Side-chain edits in a nanobody designed against a Natrinema DUF7344 protein

The target was a DUF7344 domain-containing protein from Natrinema, and the sequence used may represent a single domain. Its site was a histidine-rich, largely helical surface with an adjoining loop and strand. All structures were computed, and every statement about binding is a prediction drawn from a modelled interface, with nothing measured.

Target sequence: MEYETHPPVTDEQTIDTLFALLRNRYRRDVVDILSERESSMPLHDLAAVVATAETGPESDRASTERTHEVAATLHHSHLPKLDDADIVDYDTETHSVTPVRATALAALMRSVENGR

Starting nanobody (VHH) sequence: QVQLVESGGGLVQSGDSLRLSCTASGRLNDNLLVGWYRQAPGKRRELVADIYSEDSIYYADSVKGRFTISRDNTKDTVYLQMNSLKPEDTAVYYCNAYDLSSLEDYWGKGTQVTVSS

Co-folded model of the target and the binder:
Amino acid sequence: MEYETHPPVTDEQTIDTLFALLRNRYRRDVVDILSERESSMPLHDLAAVVATAETGPESDRASTERTHEVAATLHHSHLPKLDDADIVDYDTETHSVTPVRATALAALMRSVENGR
Amino acid sequence: QVQLVESGGGLVQSGDSLRLSCTASGRLNDNLLVGWYRQAPGKRRELVADIYSEDSIYYADSVKGRFTISRDNTKDTVYLQMNSLKPEDTAVYYCNAYDLSSLEDYWGKGTQVTVSS
């Protein structure tokens, strides 16, 4: 088994890693939101969209407090995981999120939803 | 505007402990994500640990179990307790506060931590 420099997008181990990333709803939401963008998105703006997408009786827009809680969760857990897998580039100094392979992972996510 | 002042750095031996403090000139409010970054010579600055609330704390894998971050809003201070220090922990440590409401970052000037073998 080779371990050097090869980006094994279709490798079974890589695919298992990608499915593990998709087990969390916030990570799925992030991937979906960023799959439609080519430019970076600030953490706060991403968190506002993710927070608004949460199910609940007041789905029109999330509260400021909830948005901040989601932002902290994305910053502490989900964006680092997506960054480690090269799905996004999360700059922890500027709090800016740039899609890298979000479109590819979104396509995988949608193929699973369709029963394929 | 928030100004951050770090203290507690120094020269220590491998296995020693140090406690870094980051004191804010303005009040630390509930909207701040406050933490510690470090930059070793020739390396990119990396996030070491940060805290939003007592229930929302991050540690880099390299320091997990050895470092503990805590926050005292009554003193407007964030602490980094660094135990079992290794030569690999040698870096300039910077305090950062990110205001989730205003989207502004505030950085301290850094404090040197040197761990000799």
């Amino acid at each position: 088994m080779e371990y050097e420099t090869h980006p094994p997008v279709t490798d079974e181990q890589t695919i298992d890693t990608l499915f593990a990333l998709l087990r969390n709803r916030y990570r799925r939401d992030v991937v979906d939101i960023l799959s439609e963008r080519e430019s970076s998105m600030p953490l706060h703006d991403l968190a506002a969209v993710v927070a608004t997408a949460e199910t609940g009786p007041e789905s029109d827009r999330a509260s400021t407090e909830r948005t901040h809680e989601v932002a902290a969760t994305l910053h502490h857990s989900h964006l680092p995981k997506l960054d480690d897998a090269d799905i996004v580039d999360y700059d922890t100094e500027t709090h800016s999120v740039t899609p890298v392979r979000a479109t590819a992972l979104a396509a995988l996510m949608r193929s699973v939803e369709n029963g394929r | 505007q928030v100004q951050l002042v770090e203290s507690g750095g120094g020269l220590v031996q491998s296995g020693d402990s140090l406690r870094l403090s980051c004191t804010a000139s303005g009040r630390l409010n509930d909207n701040l994500l406050v933490g510690w970054y470090r930059q070793a010579p020739g390396k990119r600055r990396e996030l070491v640990a940060d805290i939003y609330s007592e229930d929302s704390i991050y540690y880099a894998d390299s320091v997990k179990g050895r470092f503990t971050i805590s926050r005292d809003n009554t003193k407007d201070t964030v602490y980094l307790q660094m135990n079992s220090l290794k030569p690999e922990d040698t870096a300039v440590y910077y305090c950062n506060a990110y205001d989730l409401s205003s989207l502004e970052d505030y950085w301290g000037k850094g404090t040197q931590v040197t761990v000799s073998s």

Residues are numbered sequentially along each chain, without an antibody numbering scheme. The site included helical His44, His68, Glu69, Ala72, His75 and His76, loop residues Thr92 and Glu93, and strand residue His95. All edits were in the binder, and every histidine named belongs to the target. The starting nanobody served as the current lead until a variant improved on it.

Trial 1. Asp50Ser, Tyr52Ile and Leu100Tyr were made together. Asp50 in CDR2 had hydrogen-bonded to His75 and His76, Tyr52 had rested against target Ala72, and Leu100 in CDR3 against His68. The combination was expected to reduce affinity and was dropped. The variant could not be placed reliably on the target, and no single edit could be blamed.

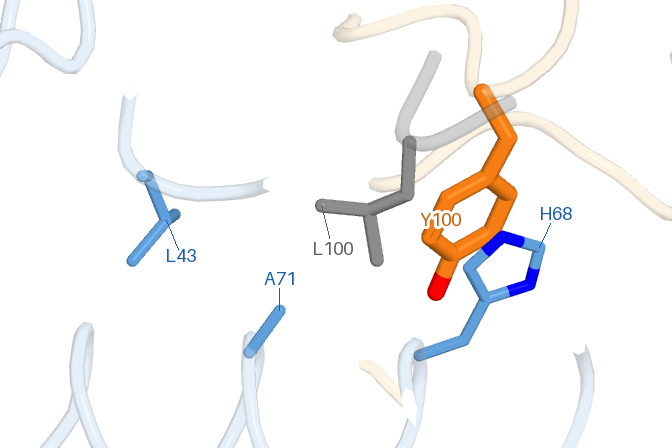
Leu100Tyr overlaid on the earlier pose near target Leu43, His68 and Ala71, with the old side chain gray, the new one orange and target residues blue. These views use one predicted model apiece and draw its polar contacts as dashes; a bond that most other predictions lack is treated as absent in the text.

Trial 2. Asp50Asn alone replaced the carboxylate bridging His75 and His76 with an amide. This was expected to reduce affinity, and the current lead stood. No dependable binding mode emerged. Because asparagine is nearly the same size as aspartate, the histidine pair probably favored the negative charge or the two acceptor oxygens.

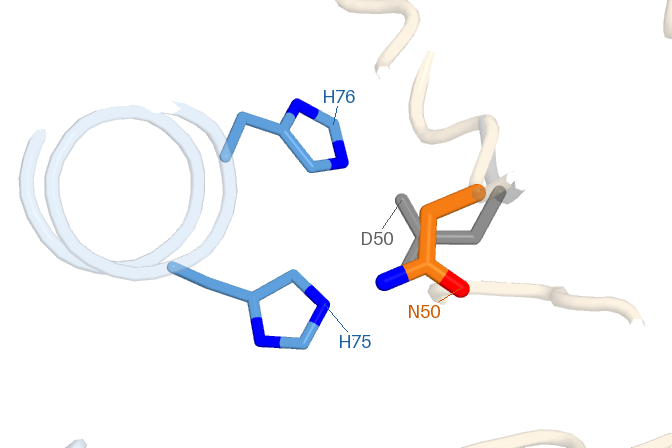
Asp50Asn overlaid on the earlier pose beside target His75 and His76.

Trial 3. Leu33Val, Tyr98Met and Asp105Tyr were combined. Leu33 in CDR1 had lain against His75 and His76, while in CDR3 Tyr98 had leaned on His95 and Asp105 had hydrogen-bonded to it. Reduced affinity was expected, and the edits were discarded. The pose was uncertain, possibly because both partners of His95 changed while the side chain at 33 was shortened.

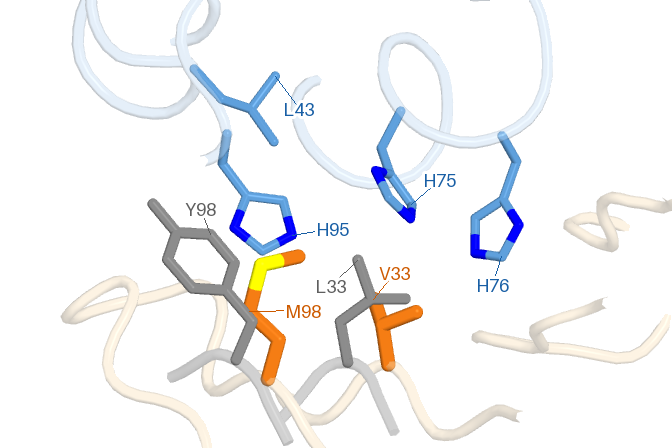
Leu33Val and Tyr98Met with target Leu43, His75, His76 and His95.

Trial 4. Leu33Tyr alone put an aromatic ring where leucine had met His75 and His76. The edit was expected to reduce affinity and was not kept. The model settled on no trustworthy arrangement. Tyrosine can stack with histidine, but this position seemed to need the compact, nonpolar shape of leucine.

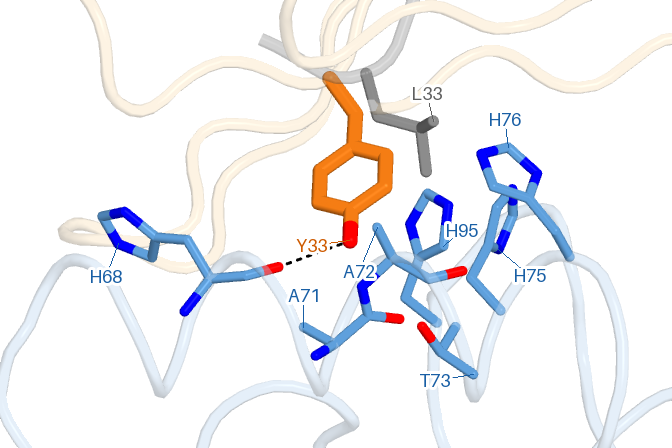
Leu33Tyr among target residues including Ala72, His75 and His76.

Trial 5. Tyr52Thr, Leu100Phe and Ser101Gln altered the residue covering target Ala72, the leucine against His68 and a serine that only grazed His68. The set was rejected, as it was expected to reduce affinity. New contacts could not be assigned with confidence. Less cover over the alanine and more bulk near the histidine were both plausible causes.

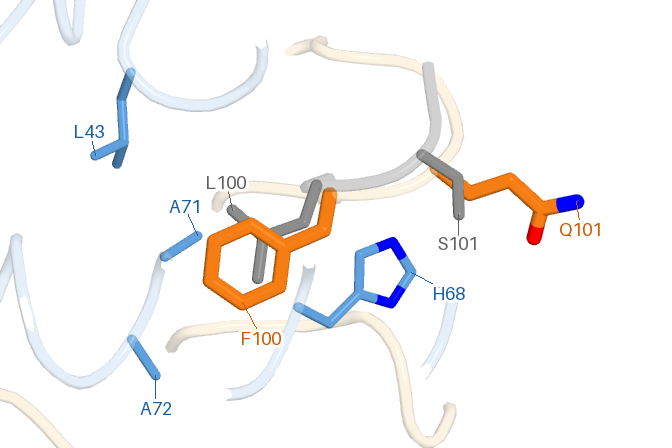
Leu100Phe and Ser101Gln with target Leu43, His68, Ala71 and Ala72.

Trial 6. Leu33Glu, Tyr98Lys and Leu100Phe changed the side chains lying against the His75 and His76 pair, His95 and His68, respectively. Affinity was expected to fall, so the current lead was unchanged. The docking was unreliable. Two charges had entered packing positions, where shedding their water may have been costly.

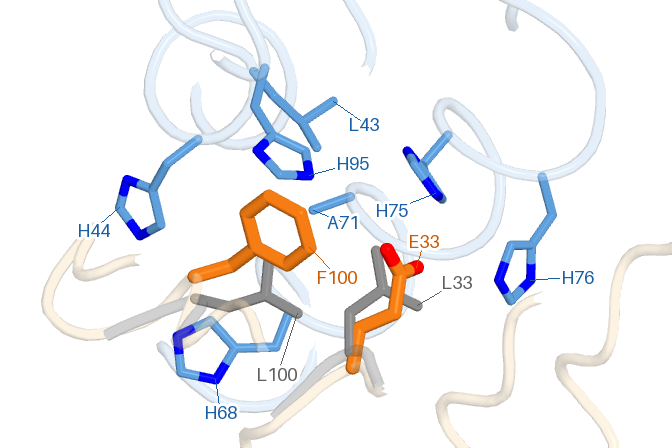
Leu100Phe and Leu33Glu overlaid on the earlier pose near target His68, His75 and His76.

Trial 7. Tyr98Thr, Leu100Tyr and Leu103Pro replaced the CDR3 residues touching His95, His68 and His44, respectively. Together they were expected to reduce affinity and were set aside. No credible complex was obtained. Threonine offers less surface than tyrosine and proline restricts the backbone, so either could have disturbed the loop, as could the added ring at 100.

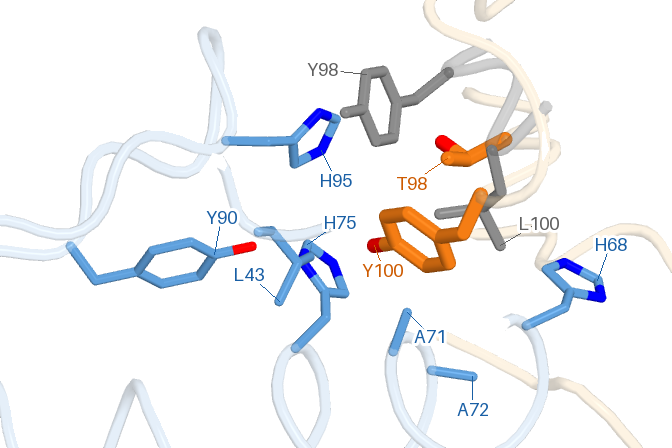
Leu100Tyr and Tyr98Thr with target residues including Leu43, His68 and His95.

Trial 8. Tyr52Asp, Tyr58Val and Asp105Asn removed the CDR2 rings resting on target Ala72 and His76 and neutralized the hydrogen-bond partner of His95. The expected result was reduced affinity, and the variant was abandoned. Its placement was doubtful. Losing two broad aromatic surfaces was a plausible cause, although neither loss was tested alone.

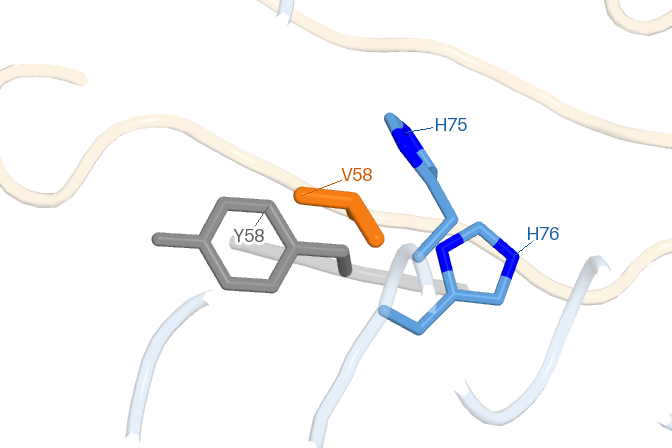
Tyr58Val beside target His75 and His76.

Trial 9. Asn31Asp, Asp55Ser and Asp105Asn were introduced together. Asn31 in CDR1 had hydrogen-bonded to His68, Asp55 had made no steady target contact, and Asp105 had bonded to His95. The set was expected to enhance affinity and became the current lead. Asp31 lay against His68 without the hydrogen bond, Ser55 remained free, and Asn105 bonded to the backbone of target Glu93. An amide can donate to a backbone carbonyl and avoids repelling a nearby glutamate, which may have helped. However, Asp105Asn also featured in trial 8, and the gain could not be assigned to one edit.

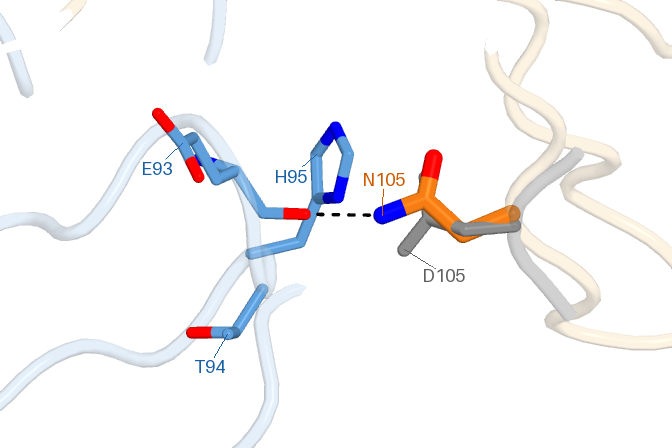
Asp105Asn with target Glu93, Thr94 and His95.

Trial 10. Leu33Lys, Asp50Thr and Ile57Gln changed the leucine against His75, the aspartate bridging His75 and His76, and an isoleucine that skimmed His76. They were expected to reduce affinity sharply and were not retained. The binder had no well-defined position. In line with trials 2 and 4, the histidine pair probably needed its carboxylate and leucine partners.

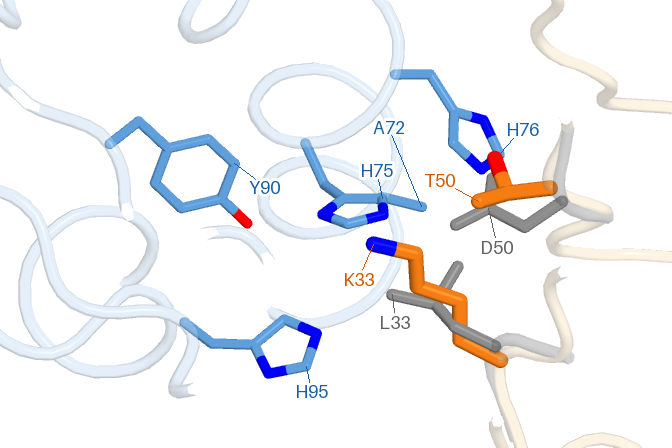
Leu33Lys and Asp50Thr overlaid on the earlier pose near target Ala72, His75 and His76.

Trial 11. Ser56Arg, Ser101Asn and Asn105Tyr were combined. Ser56 in CDR2 had hydrogen-bonded to His76, Ser101 had brushed His68, and Asn105 had bonded to the target Glu93 backbone. A large reduction in affinity was expected, leaving the current lead in place. The modelled complex was too uncertain to interpret, though the larger side chains may have disrupted both hydrogen bonds.

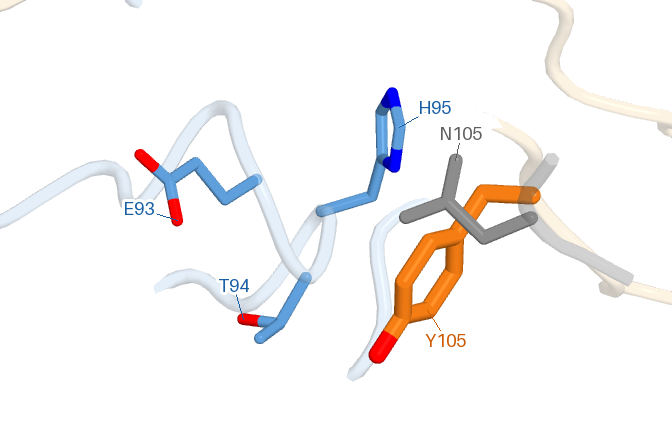
Asn105Tyr with target Glu93, Thr94 and His95.

Trial 12. Asp50Tyr, Tyr58Thr and Ser101Arg replaced the bridge to His75 and His76, the ring against His76 and the serine at the edge of His68. This variant was expected to reduce affinity greatly and was discarded. No reliable pose was found. Loss of the carboxylate was a likely contributor, given trial 2, and His76 had also been deprived of its aromatic neighbor.

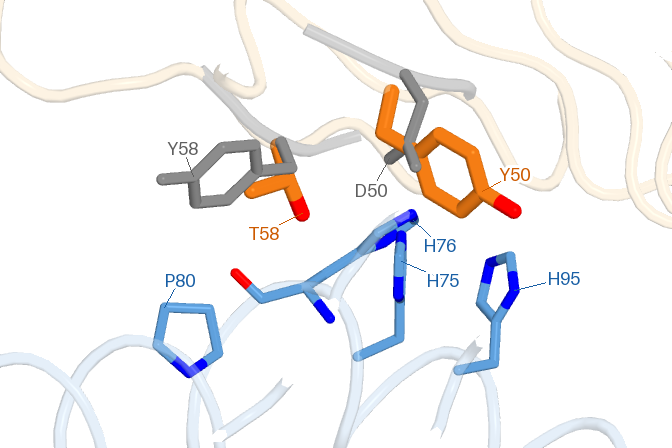
Asp50Tyr and Tyr58Thr overlaid on the earlier pose near target His75 and His76.

Trial 13. Asn96Thr, Tyr98Thr and Leu100Asn all lay in CDR3. Asn96 had made marginal contact with His95, Tyr98 had pressed against it, and Leu100 had met His68 through both packing and a backbone hydrogen bond. Much lower affinity was expected, and none was carried forward. The binding mode was unresolved, perhaps because small polar residues could not replace the lost packing surface.

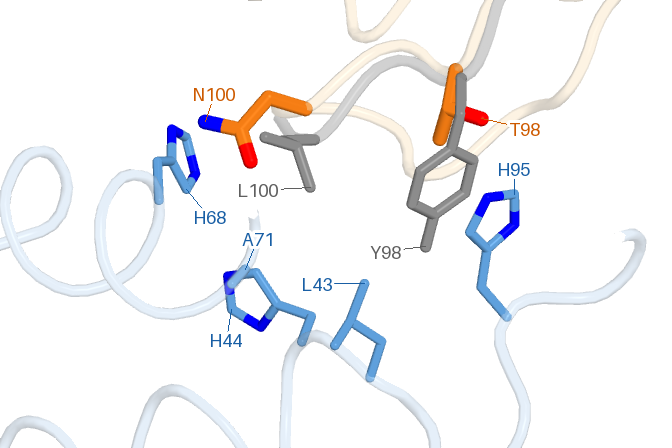
Leu100Asn and Tyr98Thr overlaid on the earlier pose near target Leu43, His68 and His95.

Trial 14. Leu103Gly alone removed the CDR3 side chain lying against His44. It was expected to enhance affinity greatly and gave the new current lead. Gly103 hardly reached His44, but binder Tyr98 now packed against target Leu43 and His44 and hydrogen-bonded to the His44 backbone. Binder Tyr37 lost its packing against target Thr92, and Leu100 lost its backbone bond to His68. Glycine probably supplied room or flexibility that let Tyr98 settle closer, which the rigid proline of trial 7 might not have done.

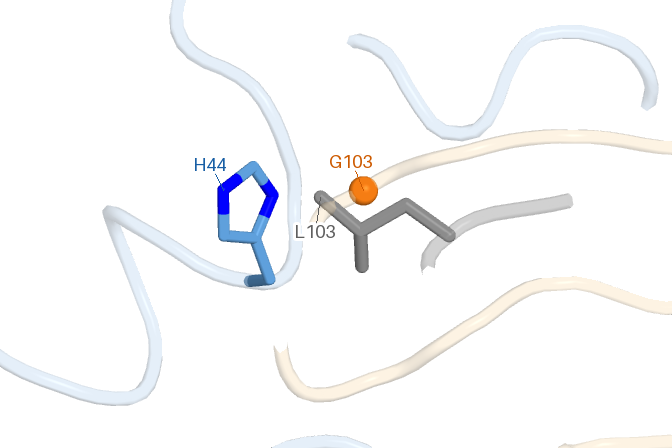
Leu103Gly beside target His44.

Trial 15. Asp30Ser, Ser56Tyr and Ser102Thr were made together. Asp30 had lacked a steady contact, Ser56 by now only brushed target Ala72 and His76, and Ser102 had bonded through its backbone to His44. These edits were expected to enhance affinity, and all entered the current lead. Ser30 grazed His68, Thr102 kept the backbone bond, and Tyr56 lay across target Glu69 and Ala72. The ring's added cover of the helix was a plausible source of the gain, but was not isolated.

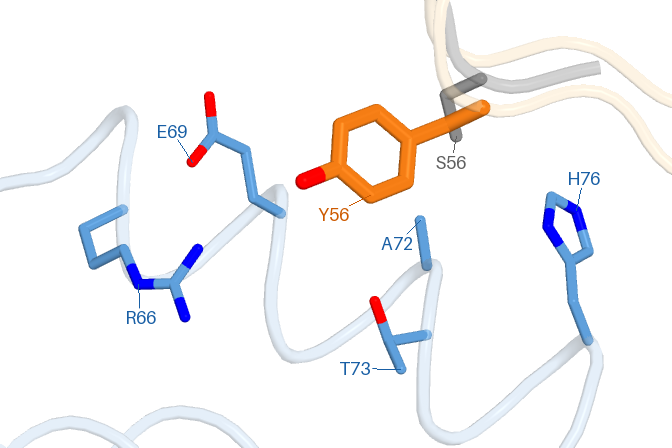
Ser56Tyr with target residues including Glu69, Ala72 and His76.

Trial 16. Leu33Asn, Tyr58Trp and Asn105Arg altered the residues against His75 and His76 and the amide bonded to the target Glu93 backbone. Affinity was expected to drop steeply, and the current lead was kept. The model gave no convincing placement. Leucine was again missing from 33, and the bulkier residues at 58 and 105 may have fitted poorly.

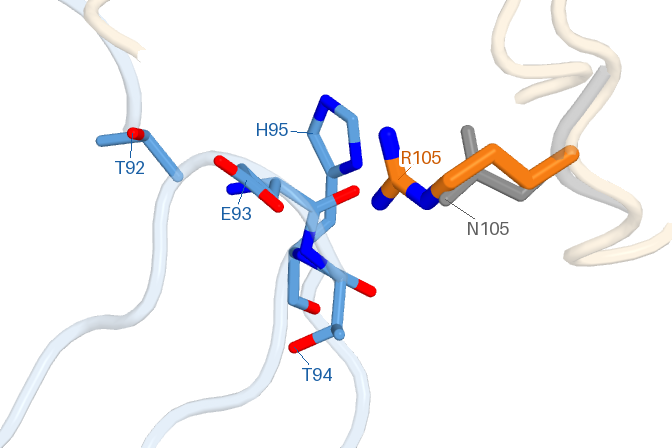
Asn105Arg overlaid on the earlier pose near target Thr92, Glu93, Thr94 and His95.

Trial 17. Tyr56Ser and Gly103Leu restored two starting residues, alongside Asn105Thr. Tyr56 had covered target Glu69 and Ala72, Gly103 had scarcely met His44, and Asn105 had bonded to the target Glu93 backbone. The combination was expected to reduce affinity substantially and was rejected. Ser56 bonded to His76, Leu103 rested on His44, and binder Asp31 gained a bond to His68, while Thr105 only skimmed target Glu93 and His95. Binder Tyr98 lost contact with target Leu43, Tyr52 lost a hydrogen bond to His68, and Arg45 lost its packing against target Glu93. This supported the inference that leucine at 103 hindered Tyr98, although the other edits may have contributed.

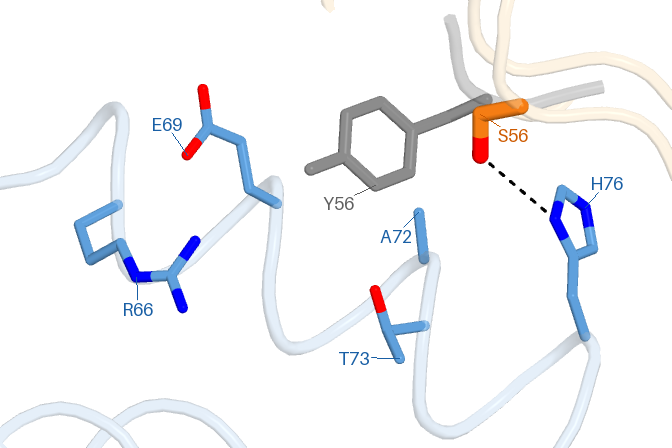
Tyr56Ser with target residues including Glu69, Ala72 and His76.

The best design came from trial 15 and carried Asp30Ser, Asn31Asp, Asp55Ser, Ser56Tyr, Ser102Thr, Leu103Gly and Asp105Asn. Its interface was modelled with confidence, and its predicted affinity was far above that of the starting nanobody.

Final sequence: QVQLVESGGGLVQSGDSLRLSCTASGRLNSDLLVGWYRQAPGKRRELVADIYSESYIYYADSVKGRFTISRDNTKDTVYLQMNSLKPEDTAVYYCNAYDLSTGENYWGKGTQVTVSS

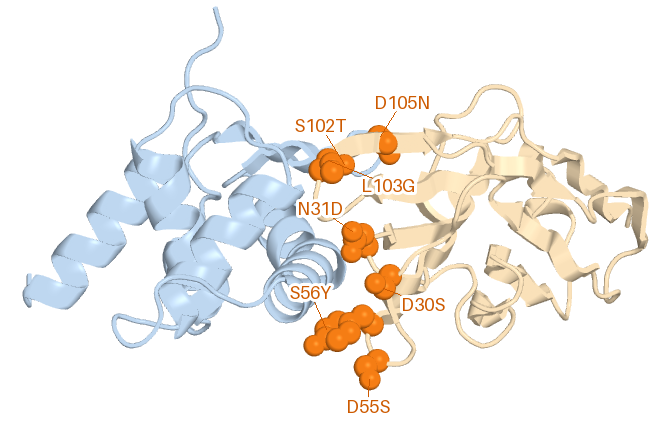
The whole final complex, with the target pale blue, the binder pale orange and side chains that differ from the start as orange spheres.

At target His75 and His76, the predictions favored a bridging carboxylate at binder position 50, flanked by Leu33 and Tyr58. Along target His68, Glu69 and Ala72, they favored aromatic cover from Tyr52 and Tyr56, with Asp31, Leu100 and a hydrogen-bonding Ser101 around the histidine. Target Leu43, His44 and His95 were best served by Tyr98, with glycine at 103 apparently making room. At the target's Thr92 and Glu93 loop, the favored design used an Asn105 backbone bond and unedited framework residues: a hydrogen bond from Tyr37, a salt bridge from Arg45 and packing from Trp107.

The predictions argued most directly against neutralizing Asp50, enlarging Leu33 to tyrosine or keeping leucine at 103. Variants that replaced Tyr52, Tyr58, Tyr98 or Leu100, or enlarged the side chain at 101 or 105, were also disfavored, but that evidence came only from combined edits.